# A minibinder against an mTOR-like kinase

Target, from a bilaterian mTOR-like serine/threonine-protein kinase: MVIMSGTATVLQQFVSGLKSRSEDTRAKSAKDLQHYVTTELRELSQDEATTFYDELNHHIFELVSSSDVNEKKGGILAIVSLIGVEGGNATRISRFANYLRNLLPSSDPVVMEMASKAMGHLSMAGDTFTAEYVEFEVKRALEWLGADRNEGRRHASHVP

Starting binder, 64 residues: MIEELREIVEDVKSSKLSDEQIRYILMFASFLLAQASENGSDDDEEEAEALWRRLIRLVIEKRQ

Predicted starting complex, target first:
């Protein structure tokens, strides 16, 4: 008989709630996950905490990669719940940024909104994005859009 | 930061957008919104959020 550890059981309960079709259940599960990580997980050994985070990261990847819109929403909520939980998390921030970037062109407008807002929260948690850096990158993006627009104008009739 | 959001919205109105362009646009719009929330007045944050929501609707409309 295989007996799951207490942390594995708790993680499965969080993941189950994050997959829910109920928006309220997903939100509650994300809040409960954040609470667990900031309280009960801190009382476990370093090895147990590391195992929990490794398994959690795997589940988050599966959620954000799912074809089910509810699972995508749950994965984003889990990411947001973990952004404020510090602890040498540059690798985690980079991983979450990659997941969110891939969700930004989602055909579901709610997933698009949630991924975009979560990306903003993530940018403020990292030290990478100063106001000056963001302004510089926005100018590059606008130049890129301007180049596309100019190319389109060259193919369209010019009517005053 | 609000001026940059307004500029993005205006440029998107005249474009057709690939998925890669959507990623780029929404990534930087989200950064600008977060900056307005952190460093702006309540009025700045409210305007930034309204522009960002308008941008989401435009991106859906302008998708290739």

The site was largely helical. On the target, nonpolar residues such as Leu104, Pro105, Met112, Met124 and Val134 lay among charged ones, including Arg101, Glu113, Lys117 and Arg149. The binder's second helix supplied most contacts, and its third helix joined it around target Ser116. All structures were computed, and every change in binding reflects a modelled assessment of the interface rather than a measurement.

Each variant was made from, and compared with, the best design so far, called the template. Replacements always refer to the binder.

## p.Glu4Leu + p.Ile25Leu

This pair seemed to hurt predicted binding severely. Glu4, in helix 1, had made no lasting target contact, while Ile25, in helix 2, had rested against target Leu145. The variant could not be placed reliably. Leucine's different branching may have disturbed the fit at position 25, but neither replacement was tested alone.

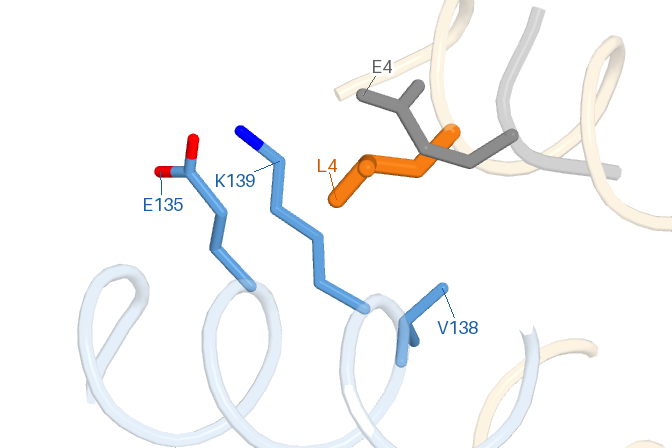
The p.Glu4Leu replacement, old side chain in gray and new in orange, with target Glu135, Val138 and Lys139 in blue. Dashes in these pictures mark polar contacts in a single prediction; the text follows the consensus of the predictions, so the two can differ.

## p.Phe31Glu

With p.Phe31Glu swapped in, predicted binding ended up far weaker. The helix 2 phenylalanine had lain against target Ser123 and Val134. Glutamate still touched Val134 and formed a hydrogen bond to Ser123, but this apparently could not compensate for exchanging a ring for a charge beside a partly nonpolar surface.

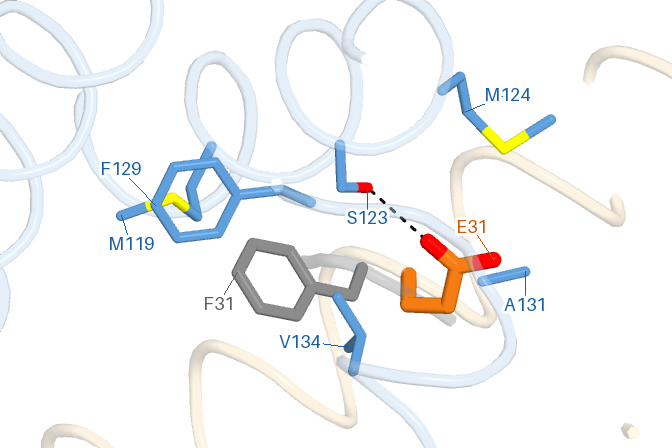
The p.Phe31Glu replacement with target Met119, Ser123, Met124 and Val134.

## p.Gln35Thr

Set beside the template, p.Gln35Thr underperformed in the prediction. Gln35, in helix 2, had leaned on target Met124, which threonine only grazed. The shorter side chain probably lacked the reach, and a new contact between binder Phe31 and that methionine did not rescue the variant.

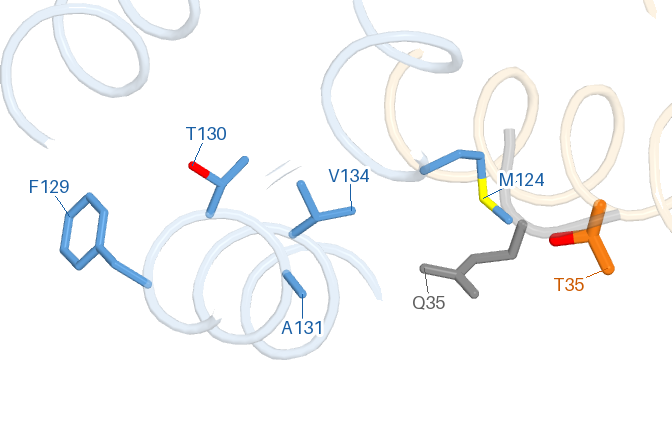
The p.Gln35Thr replacement with target Met124, Phe129 and Val134.

## p.Phe31Lys

Against the target, the p.Phe31Lys form was predicted to perform far worse than the template. The ring's contacts with target Ser123 and Val134 gave way to glancing ones with Gly120, Ser123, Ala131 and Glu135. Both charges had now fared badly here, suggesting a need for nonpolar bulk.

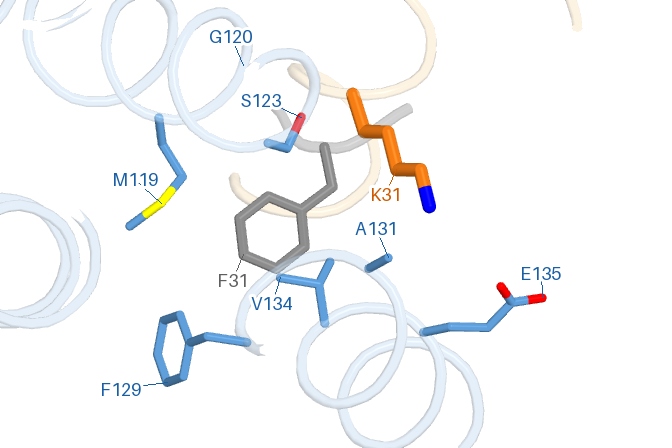
The p.Phe31Lys replacement with target Gly120, Ser123, Ala131, Val134 and Glu135.

## p.Met1Ser + p.Phe28Tyr

These replacements appeared to do great harm to modelled binding. Neither methionine nor serine at the binder's N terminus engaged the target steadily. In helix 2, Tyr28 kept phenylalanine's contact with target Val138 and added Leu142. The contacts did not explain the loss.

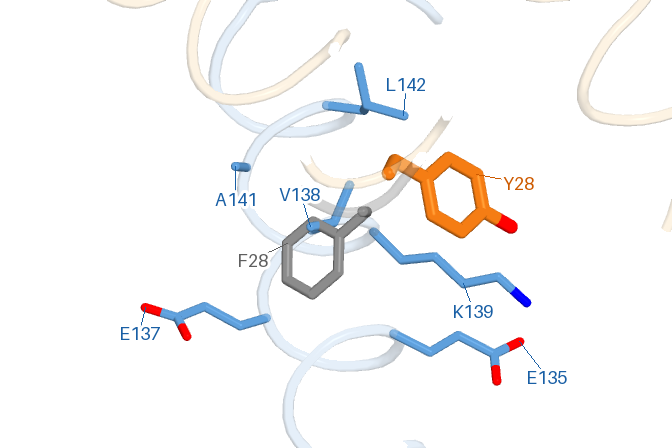
The p.Phe28Tyr replacement with target Val138, Ala141 and Leu142.

## p.Met1Gln

Introducing p.Met1Gln left a far weaker predicted binder. Position 1 again had no persistent target contact, although target Met124 lost binder Glu38 as a partner and gained Phe31. The cause was unclear, but since replacing Met1 alone was costly, the preceding loss could not be assigned to Tyr28.

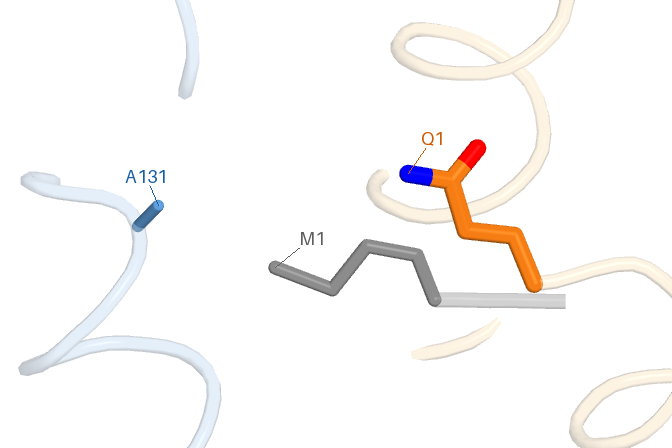
The p.Met1Gln replacement with target Ala131.

## p.Leu26Ser

In computed standing, p.Leu26Ser fell far below the template. Leu26, in helix 2, had nestled against target Leu104 and Met112 while its backbone hydrogen-bonded to target Ser116. With serine, no dependable binding arrangement emerged. A small polar group was probably a poor partner for that hydrophobic patch.

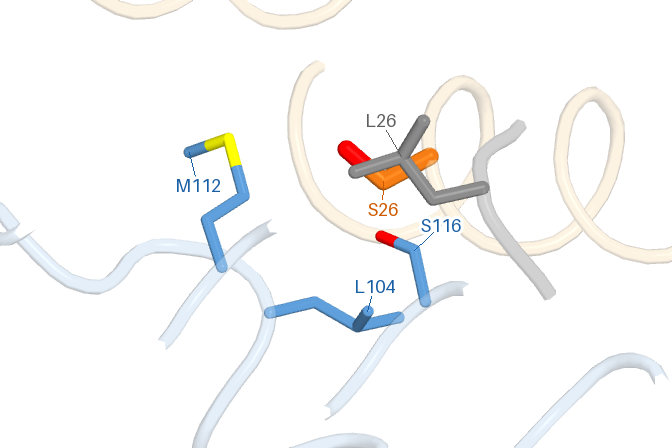
The p.Leu26Ser replacement with target Leu104, Met112 and Ser116.

## p.Asp19Tyr

The p.Asp19Tyr form fared far worse than the template in the prediction. Asp19 had touched target Pro105 from the beginning of helix 2, and the variant's placement was uncertain. Aspartate often stabilizes the first turn of a helix, so either losing that effect or crowding the proline could have contributed.

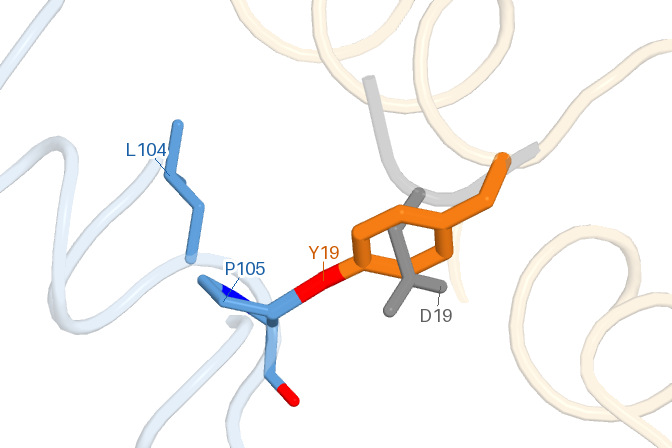
The p.Asp19Tyr replacement with target Leu104 and Pro105.

## p.Ser30Gly

The p.Ser30Gly replacement seemed to help predicted binding. Serine had sat against target Ser116, whereas glycine made a backbone hydrogen bond to it. Glycine usually costs helix stability, but here removing the side chain may have let helix 2 settle closer to the target. This variant became the template.

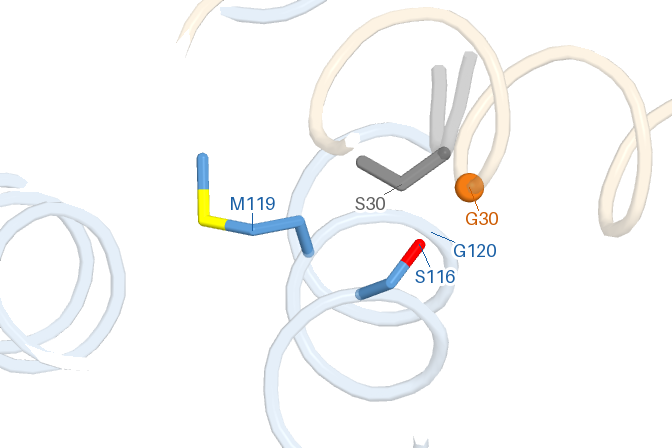
The p.Ser30Gly replacement with target Ser116, Met119 and Gly120.

## p.Leu26Phe + p.Ala29Leu

With this pair in place, the binder was expected to be far weaker. Leu26 had fitted against target Leu104 and Met112, and Ala29 had just brushed target Ser116. The variant had no well-defined position on the target. Enlarging both helix 2 residues may have overfilled the space, though their effects were not separated.

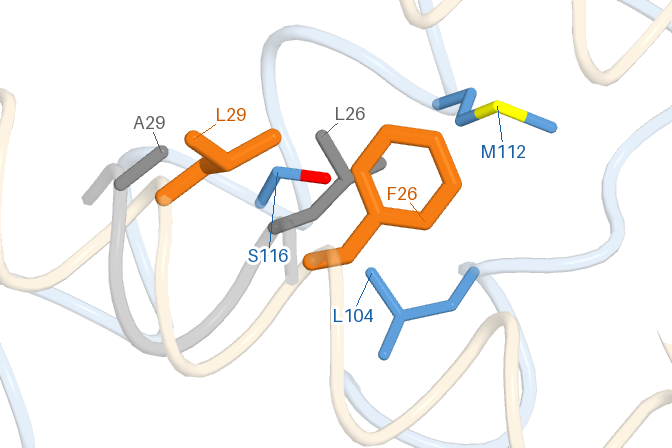
The p.Leu26Phe + p.Ala29Leu replacements with target Leu104, Met112 and Ser116.

## p.Gly30His

Compared with the template, p.Gly30His was computed to underperform by a wide margin. Gly30 had hydrogen-bonded through its backbone to target Ser116; histidine gave no trustworthy complex. Its ring probably could not fit where even serine had been less favorable than glycine.

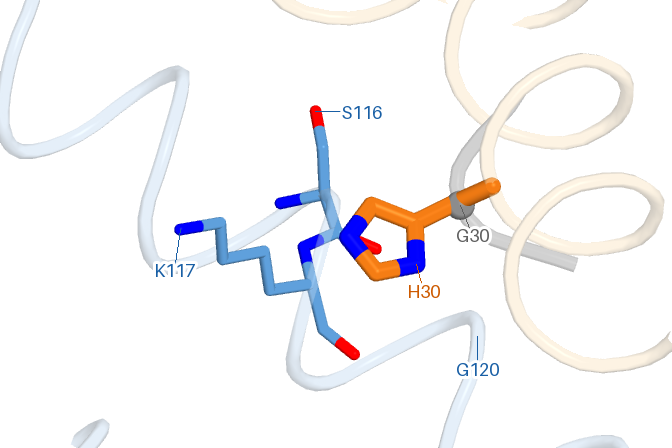
The p.Gly30His replacement with target Ser116, Lys117 and Gly120.

## p.Leu33Phe + p.Arg63Glu

This form's modelled performance was far poorer than the template's. Leu33, in helix 2, had contacted target Lys117, while Arg63, in the binder's tail, had touched target Pro105 and hydrogen-bonded to its backbone. The new contacts could not be established. Glutamate cannot donate arginine's hydrogen bond, but added bulk at position 33 might also have mattered.

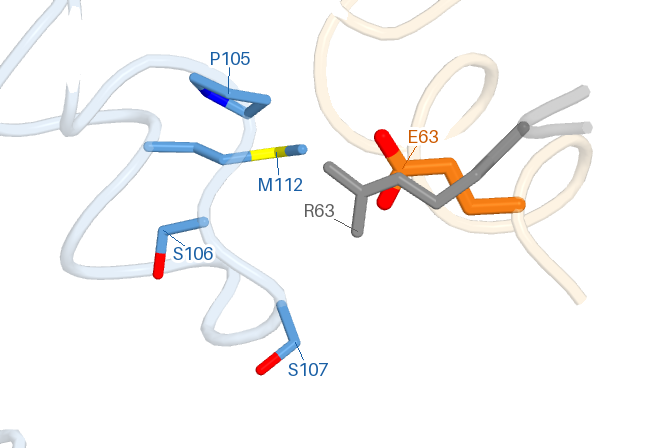
The p.Arg63Glu replacement, with the variant superimposed on the earlier design's pose, beside target Pro105, Ser106, Ser107 and Met112.

## p.Gly30Asn + p.Trp52Gln

Together these appeared to damage predicted binding greatly. Gly30 and the helix 3 residue Trp52 had both hydrogen-bonded to target Ser116, and the indole had covered target Glu113, Ser116 and Lys117. The variant's binding geometry was unresolved. Crowding at position 30 and loss of the broad ring were both plausible causes.

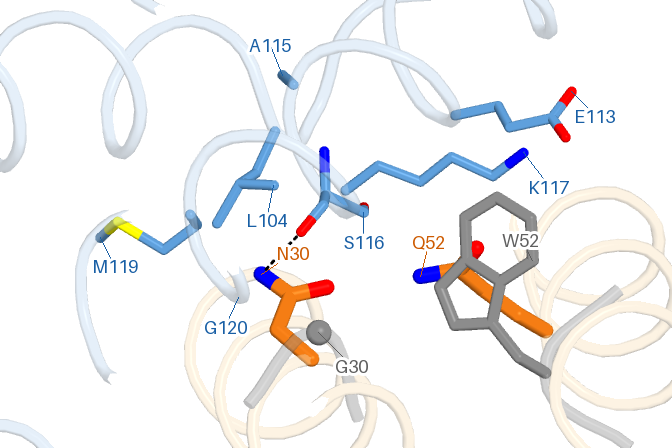
The p.Gly30Asn + p.Trp52Gln replacements with target Glu113, Ser116, Lys117 and Gly120.

## p.Met27Thr + p.Ile60Met

Swapping in this pair produced a stronger predicted binder. Met27, in helix 2, had reached target Met119, Tyr133 and Glu137; threonine retained only Glu137. In helix 3, Met60 met target Pro109 and Met112, as isoleucine had. Less crowding at 27 or a more adaptable fit at 60 might have helped, but the contacts did not settle this. Both replacements joined Gly30 in the template.

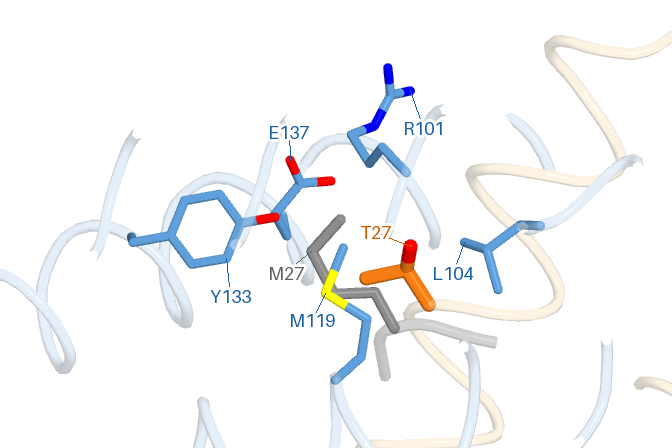
The p.Met27Thr replacement with target Met119, Tyr133 and Glu137.

## p.Glu4Gln + p.Leu26Gly

This variant's predicted standing was below the template's. Position 4 still lacked a stable target contact. Gly26 preserved the backbone hydrogen bond to target Ser116 but gave up Leu104 and Met112, the likelier source of the decline. Serine here had cost more, although alone and on a different template.

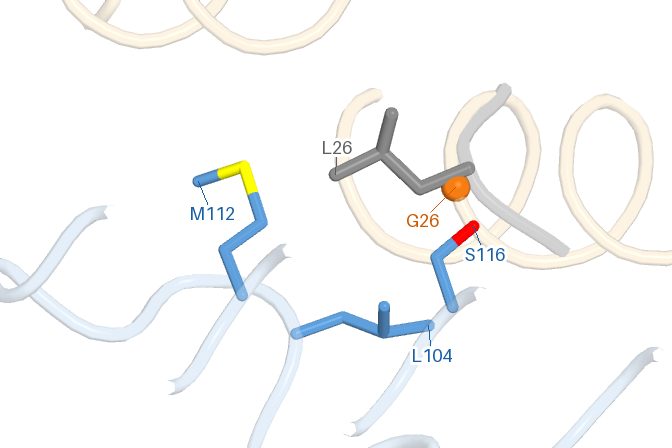
The p.Leu26Gly replacement with target Leu104, Met112 and Ser116.

## p.Glu20Trp + p.Trp52Ser

Against the target, this form was computed to do far worse than the template. Glu20, in helix 2, lost its salt bridge to target Arg101, and position 52 lost its hold on target Glu113, Ser116 and Lys117. Neither new residue found a steady partner. The binder shifted, and its Glu49 no longer paired with target Lys117. Either replacement could have driven the loss.

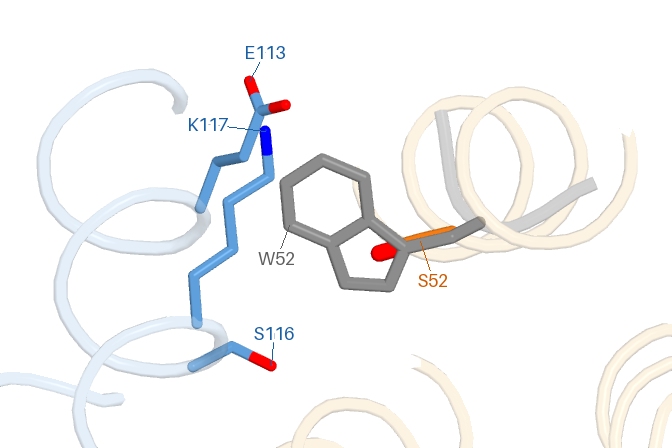
The p.Trp52Ser replacement with target Glu113, Ser116 and Lys117.

## The resulting design and the target's preferences

The best design carried p.Met27Thr + p.Ser30Gly + p.Ile60Met. Its interface was modelled with confidence, and its predicted binding was far better than that of the starting binder.

Final binder: MIEELREIVEDVKSSKLSDEQIRYILTFAGFLLAQASENGSDDDEEEAEALWRRLIRLVMEKRQ

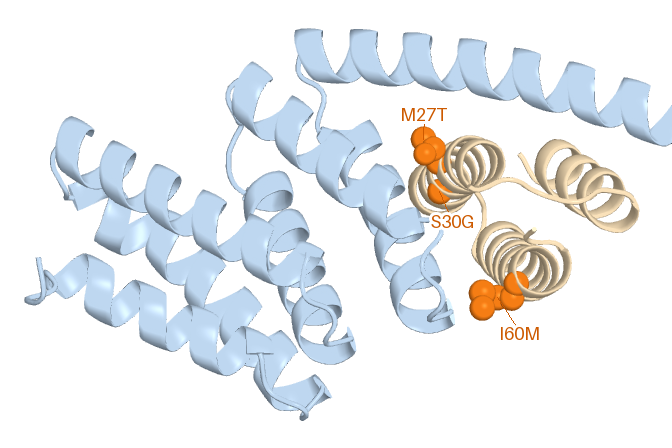
The whole final complex, target in pale blue and binder in pale orange, with side chains that differ from the start as orange spheres.

The predictions favored a second helix with nonpolar side chains flanking a very small residue: Leu26 against target Leu104 and Met112, Gly30 at target Ser116, and Phe31 against target Ser123 and Val134. They also preferred aspartate to tyrosine at binder position 19, glutamine to threonine at 35 and, for unexplained reasons, methionine at 1.

Evidence from paired replacements was less specific. It favored the binder's Thr27 and Met60 together, and supported keeping the broad ring of Trp52 over target Ser116, the acidic Glu20 opposite target Arg101, and the hydrogen-bond donor Arg63 beside target Pro105. The clearest things to avoid in the binder, according to the predictions, were charge at position 31, bulk at position 30, and loss of the hydrophobic side chain at position 26.